Designing a minibinder against the ribosome maturation factor RimM

The surface that this binder covers on RimM, a ribosome maturation factor from Actinomycetes, consists mostly of strands and loops, where hydrophobic side chains lie among acidic ones. The binder has 63 residues and meets this surface with a short strand, several loops and two helices.

Target sequence: MFIVDTADLPTIDDPDEFYDHELEGMRVITVDGTAVGVVREVLHTAAGELLSVKADPDGREVLVPFVSAIVTSVSRETSTVCIDPPDGLLNLDQV

Starting binder sequence: QDYPKISIFNFAKSKNGKFSIKMLEEIIKMLEEFLKRDKDKAELIRKLIDFFKRRLEALKKSQ

Modelled complex:
């Protein structure tokens, strides 16, 4: 079994492409600056990806589709994912 | 060995915030595939599917 240190991975030159481990741990905020939480995991299918976010303060899971209509920016420099979610997306488990 | 990578489509140009019928259908399709595989997230995924289906129906009625 070969173990690869993430520091040895090729640098991604495309500003719109990211490794999963780059996204994991990024802070999630809304476009108005409201803190949402931290990316815990990236979920993959053949049809697309979801971000699993551990939301502040209760640690509940929020699933955010990784699509340009919702994710407005991803910054390696600030380790931040900025989202503009449709109303109610962040509160699906509330009555 | 390749680590998984993802791309965000139209990231640099998409500031529209609008959902198209096609985009909603693709999101719903993605979520339905997750539902088949991920039983420990199934309840949350079903709520998300319902959320986007309601938006899709509303958009179709407005066109």
């Amino acid at each position: 079994m070969f173990i690869v240190d993430t520091a040895d991975l090729p640098t991604i030159d495309d500003p719109d492409e990211f490794y999963d481990h780059e996204l994991e741990g990024m802070r999630v905020i809304t476009v108005d600056g409201t803190a949402v939480g931290v990316v815990r995991e990236v979920l993959h299918t053949a049809a697309g990806e979801l971000l699993s976010v551990k939301a502040d303060p209760d640690g509940r899971e929020v699933l955010v589709p990784f699509v340009s209509a919702i994710v407005t920016s991803v910054s390696r420099e600030t380790s931040t994912v900025c989202i503009d979610p449709p109303d109610g997306l962040l509160n699906l488990d509330q009555v | 060995q390749d680590y998984p990578k993802i791309s965000i489509f139209n990231f640099a140009k998409s500031k529209n915030g609008k959902f198209s019928i096609k985009m909603l259908e693709e999101i719903i399709k993605m979520l339905e595939e997750f539902l088949k595989r991920d039983k420990d997230k199934a309840e949350l995924i079903r709520k998300l599917i319902d959320f986007f289906k309601r938006r899709l129906e509303a958009l179709k009625k407005s066109q």

All structures and outcomes described here are predicted by a model, and none comes from an experiment. Each variant is made from the best design so far, called the template, and is compared with it. Substitutions are always in the binder.

1. Q: What does Leu44Met, in the binder's second helix, do? A: Predicted binding is about the same, so the template stays. Leucine rests against target Glu61 and Leu63, whereas methionine keeps only Leu63. Either hydrophobic side chain seems adequate for this stretch of target strand.

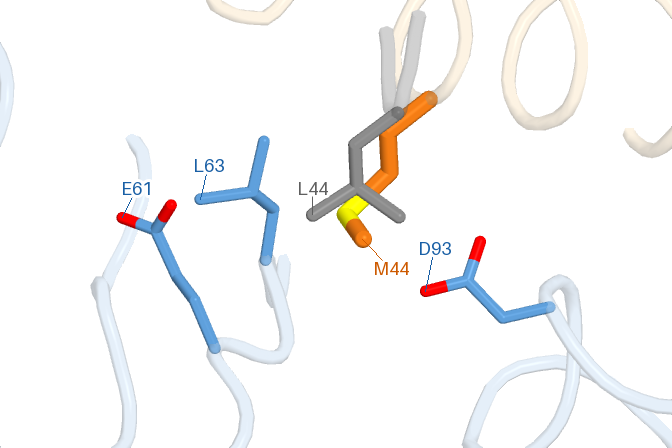
Leu44Met near target Glu61, Leu63 and Asp93, with the old side chain in gray, the new one in orange and target residues in blue. Dashes in these pictures mark polar contacts in a single prediction; the description keeps to bonds found in a majority of the models.

2. Q: How does the pair of loop substitutions Ala12Lys/Asp38Tyr fare? A: It outperforms the template in silico and replaces it. Neither original residue has a lasting target contact. Lys12 only grazes target Ser68, but Tyr38 lies against target Leu43 and hydrogen-bonds to the backbone of His44. A ring with a hydroxyl suits a hydrophobic side chain next to accessible backbone, so tyrosine plausibly contributes more, although the two substitutions are not tested separately.

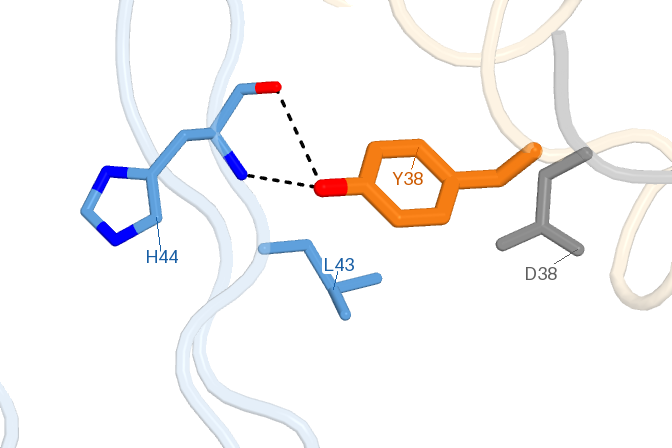
Asp38Tyr with target Leu43 and His44.

3. Q: What follows from Met23Phe/Phe34Trp in the first helix? A: Predicted binding is far weaker, and the variant is dropped. Phe23 keeps target Ala69 and adds Val67. Trp34 retains target Thr45, Gly48, Glu49 and Leu50 but loses Leu43 and His44. The larger ring may fit poorly where phenylalanine sits, though position 23 could share the blame.

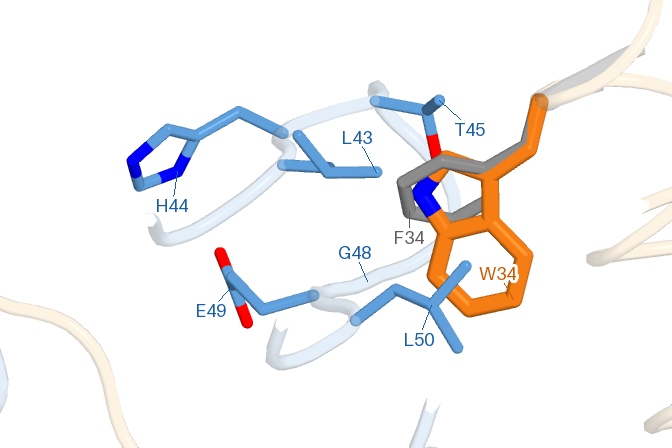
Phe34Trp among target Leu43, His44, Thr45, Gly48, Glu49 and Leu50.

4. Q: What is the effect of Phe9Leu, in the loop after the binder's strand? A: It is computed to be neutral and is not kept. Leucine gives up the ring's contacts with target Ala47 and Gly48, while preserving contact with Val67 and backbone hydrogen bonds to Phe66 and Ser68. The backbone may matter more here than the ring.

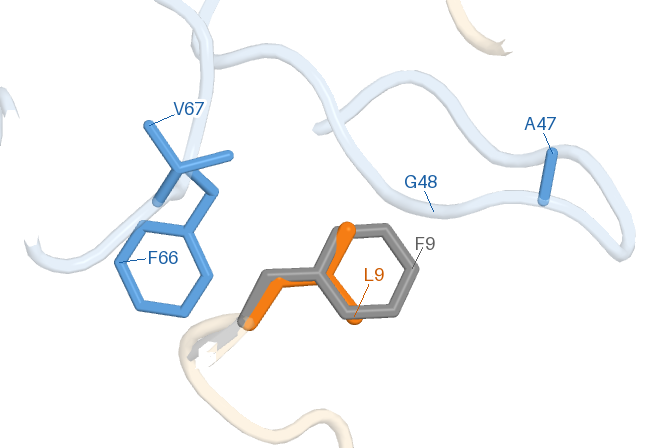
Phe9Leu beside target Ala47, Gly48, Phe66 and Val67.

5. Q: How does Ile6Val/Ile45Leu, in the strand and second helix, compare? A: It performs about as well as the template in silico, and the template stands. Val6 keeps the backbone pairing with target Phe18 but no longer reaches Leu23 or His44. Leu45 settles against target Leu63, which isoleucine only brushes. Both changes may be minor, or they may cancel.

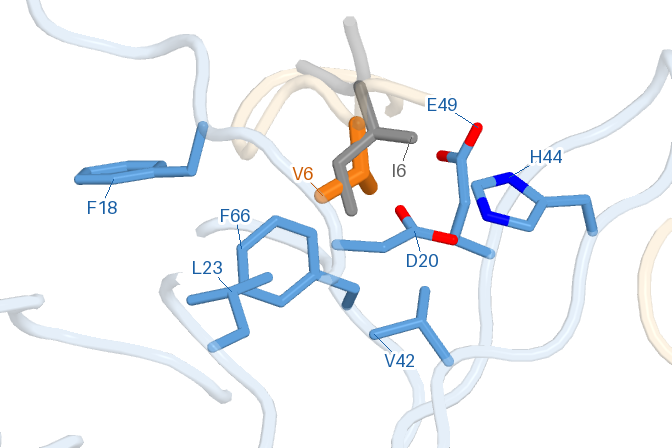
Ile6Val with target residues including Phe18, Leu23, His44 and Phe66.

6. Q: What about Ile6Phe/Leu48Phe, in the same two segments? A: This variant is a poorer predicted binder and is set aside. Phe6 adds target Tyr19, Asp20 and Val42 to its neighbors, and Phe48 adds target Val62 and Leu63. Nearby, binder Phe9 loses target Ala47 and Gly48. The extra bulk may strain the fit at either site, and more contacts need not mean a better design.

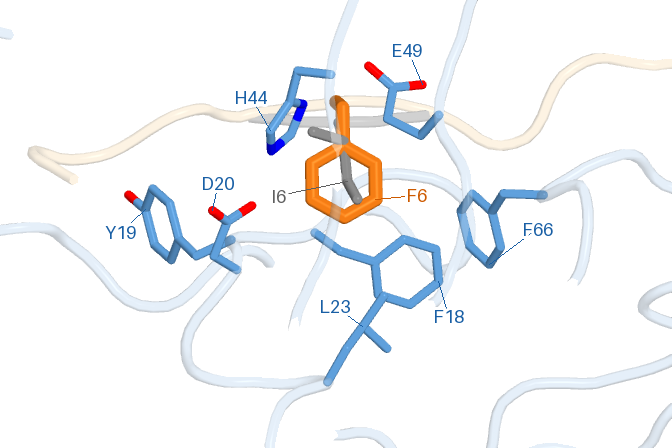
Ile6Phe with target residues including Phe18, Tyr19, Asp20 and Leu23.

7. Q: What happens with Phe9Leu/Phe52Tyr, in a loop and the second helix? A: The pair is expected to hurt and is not adopted. Leu9 behaves as it does alone, where it is neutral, so suspicion falls on Tyr52. Like phenylalanine, it touches target Pro65 and Leu89. Those unchanged contacts give no explanation, but a hydroxyl may be costly in such nonpolar surroundings.

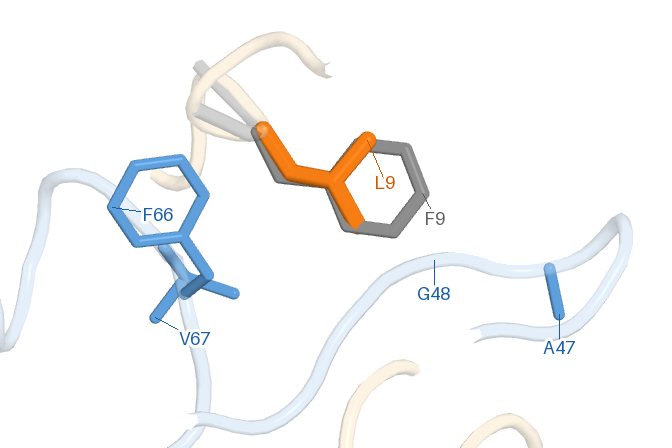
Phe9Leu in this variant, near target Ala47, Gly48, Phe66 and Val67.

8. Q: What does Leu31Lys do in the first helix? A: It underperforms in silico by a wide margin, so leucine stays. Leu31 sits against target Leu50, whereas lysine finds no stable partner on the target. Neighboring binder Phe34 also loses target His44 and Gly48. This single substitution suggests that a charge disrupts the hydrophobic cluster around target Leu50.

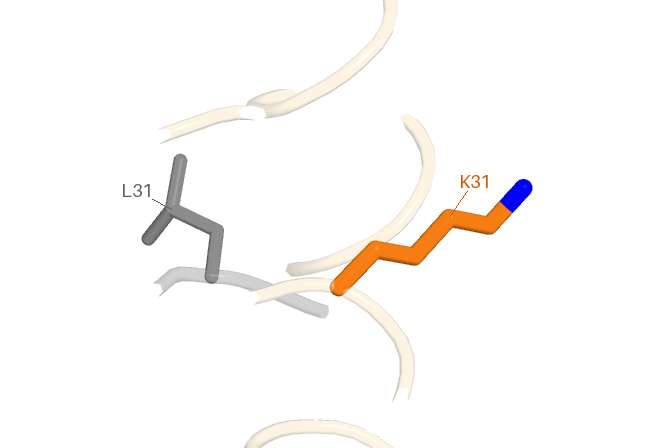
Leu31Lys, with the previous binder superimposed on the new pose.

9. Q: How does Arg37Tyr, later in that helix, fare? A: Predicted binding hardly changes, and arginine remains. Arg37 hydrogen-bonds to the backbone of target His44 and leans on Thr45, while tyrosine merely skims Thr45. That hydrogen bond appears dispensable in this template.

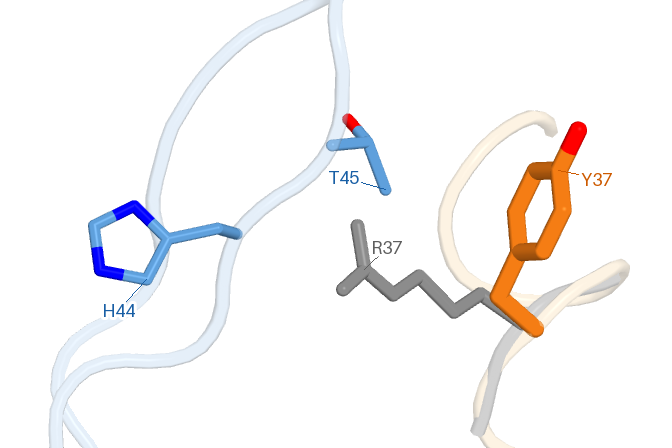
Arg37Tyr beside target His44 and Thr45.

10. Q: What comes of Glu33Lys/Phe34Tyr, adjacent positions in the first helix? A: The pair is computed to be strongly unfavorable and is discarded. Lys33 touches target Thr45 and Ala47, as glutamate does. Tyr34 loses target His44 but makes hydrogen bonds to the backbone of Leu43, Gly48, Glu49 and Leu50. These may not repay the cost of taking a hydroxyl out of water, although the charge reversal at 33 could also contribute.

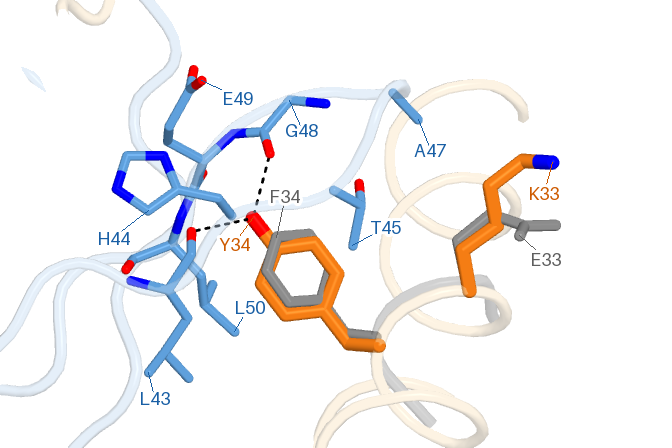
Glu33Lys/Phe34Tyr with target residues including Leu43, Thr45, Ala47 and Leu50.

11. Q: What is the effect of Ile6Ala in the strand? A: Predicted binding is stronger, and this becomes the template. Alanine keeps the backbone bond to target Phe18 and contacts with Glu49 and Phe66, while letting go of Leu23 and His44. Binder Pro4 regains a backbone bond to target Asp20, and binder Lys5 again meets target Glu17. A small side chain may let the strand seat better. However, the Val6 variant also restores the Asp20 bond with no overall gain, so that bond is probably not the whole explanation.

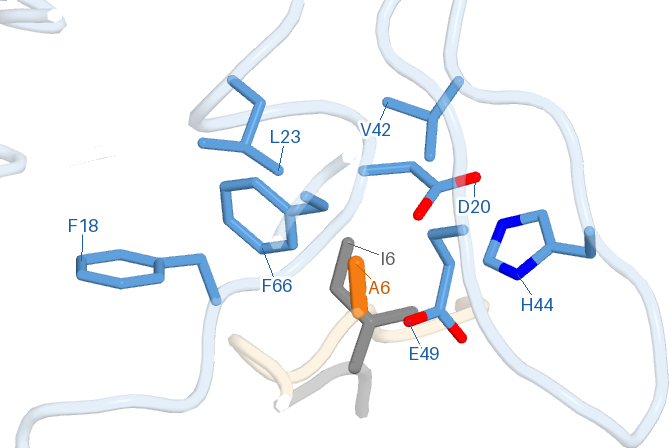
Ile6Ala with target residues including Phe18, Asp20, Glu49 and Phe66.

12. Q: How does Lys5Glu/Arg37Lys, in the strand and first helix, compare? A: It underperforms in silico and is left behind. Lys37 keeps arginine's contacts, but Glu5 loses lysine's hold on target Ile12, Glu17, Phe18 and Tyr19. The binder shifts, and its Tyr3 leaves target Leu9 and Tyr19. Repulsion between Glu5 and this acidic region is a likely cause, though it is not isolated.

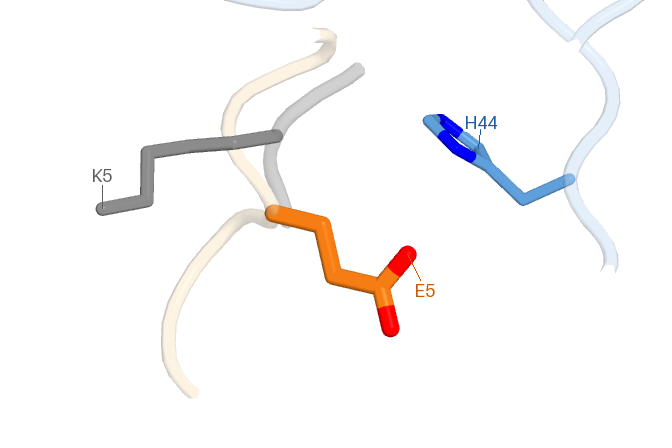
Lys5Glu and target His44, with the previous binder superimposed on the new pose.

13. Q: What does Glu33Met do in the first helix? A: It is expected neither to help nor to hurt, so glutamate stays. Methionine keeps target Thr45 and adds Ala47, while binder Arg37 loses its contact with target Thr45. A negative charge seems unnecessary at position 33.

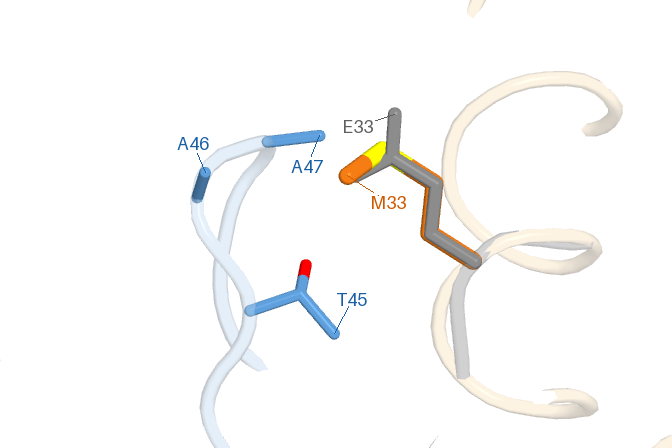
Glu33Met near target Thr45, Ala46 and Ala47.

14. Q: What about Pro4Asn/Phe34Ile, in the opening loop and first helix? A: Predicted binding is weaker, and the template is unchanged. Asn4 preserves proline's interactions with target Asp20. Ile34 holds target Leu43, Thr45 and Leu50 but misses His44, Gly48 and Glu49. This points tentatively to position 34, where a shorter, branched side chain covers less than a flat ring.

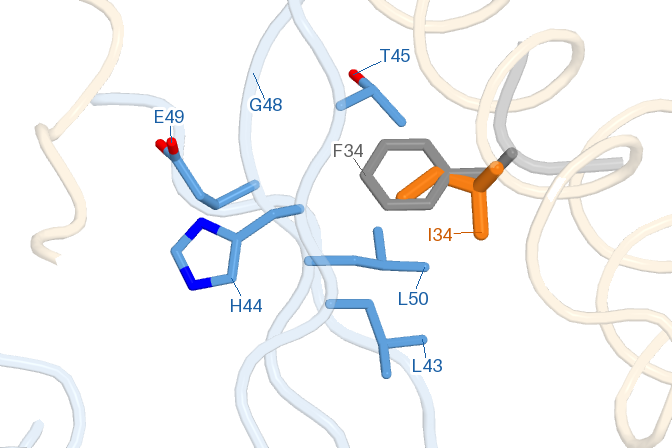
Phe34Ile among target Leu43, His44, Thr45, Gly48, Glu49 and Leu50.

15. Q: What follows from Ala6Ile/Glu33Ala, in the strand and first helix? A: The combination is computed to be unfavorable and is not carried forward. Ala33 still touches target Thr45. Ile6 reaches target Leu23 again, but binder Ser7 loses a hydrogen bond to target Glu49, and binder Lys5 loses target Phe18. This agrees with the earlier preference for alanine at 6, without ruling out a cost at 33.

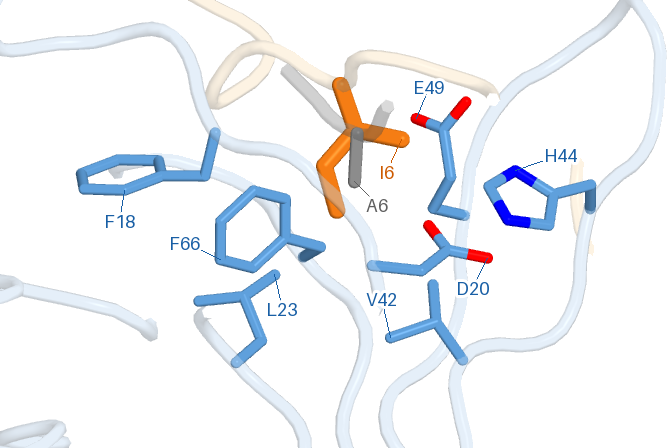
Ala6Ile with target residues including Phe18, Leu23, Glu49 and Phe66.

16. Q: How does Phe11Leu/Lys13Arg, in the loop after the strand, fare? A: It is a better predicted binder and becomes the template. Leu11 keeps phenylalanine's interactions with target Val67 and Ser68 and adds a backbone bond to Ala69. Where Lys13 has no persistent contact, Arg13 forms a salt bridge with target Asp84 and hydrogen-bonds to the backbone of Ala69 and Asp84. Arginine's broad charged group suits several acceptors at once, but either substitution could supply the gain.

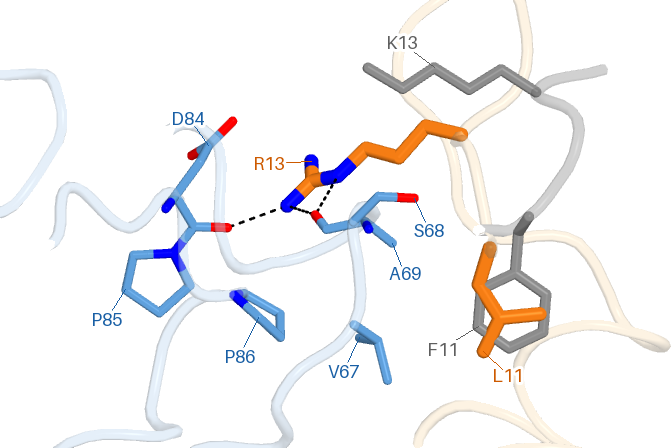
Phe11Leu/Lys13Arg with target residues including Val67, Ser68, Ala69 and Asp84.

17. Q: What happens with Phe19Tyr/Arg37Tyr, in a loop and the first helix? A: The variant roughly matches the template in silico and is not kept. Tyr19 retains target Ala69 and Pro86 but loses Ile70, and Tyr37 again forfeits the bond to target His44. Neither new hydroxyl finds a hydrogen-bond partner on the target.

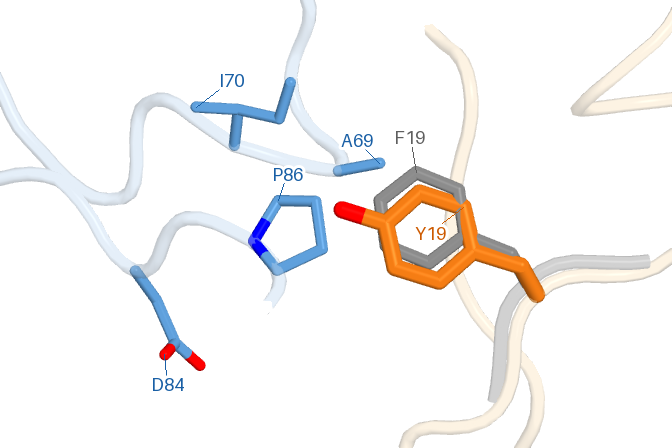
Phe19Tyr near target Ala69, Ile70, Asp84 and Pro86.

The best design overall is variant 16, which carries Ile6Ala/Phe11Leu/Ala12Lys/Lys13Arg/Asp38Tyr. It far outperforms the starting binder in silico, and its interface is predicted with confidence.

Final binder sequence: QDYPKASIFNLKRSKNGKFSIKMLEEIIKMLEEFLKRYKDKAELIRKLIDFFKRRLEALKKSQ

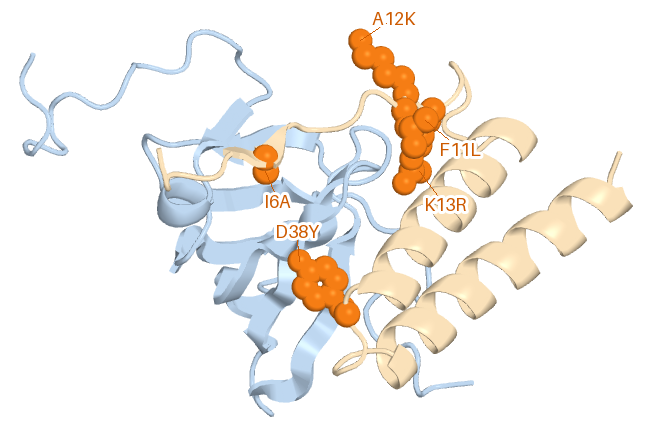
The final complex, with the target in pale blue, the binder in pale orange and side chains that differ from the start as orange spheres.

Against RimM, the predictions favor a binder whose strand and adjoining loops pair with the target backbone at Asp16, Phe18, Asp20, Phe66, Ser68 and Ala69. In that segment they favor lysine at 5, a small alanine at 6, and leucine at 11 together with an arginine at 13 that reaches target Asp84. Hydrophobic side chains carry much of the rest: binder Leu31 and Phe34 cover target Leu50, binder Tyr38 (introduced with Lys12) covers target Leu43, and binder Leu48, Phe51 and Phe52 cover the patch around target Pro65, Leu89 and Leu92. Binder positions 9, 19, 33, 37 and 44 tolerate some change.

The clearest thing to avoid is lysine in place of Leu31. Paired substitutions also argue, less directly, against replacing Phe34, placing an acid at 5, adding a hydroxyl at 52, or putting aromatic rings at both 6 and 48.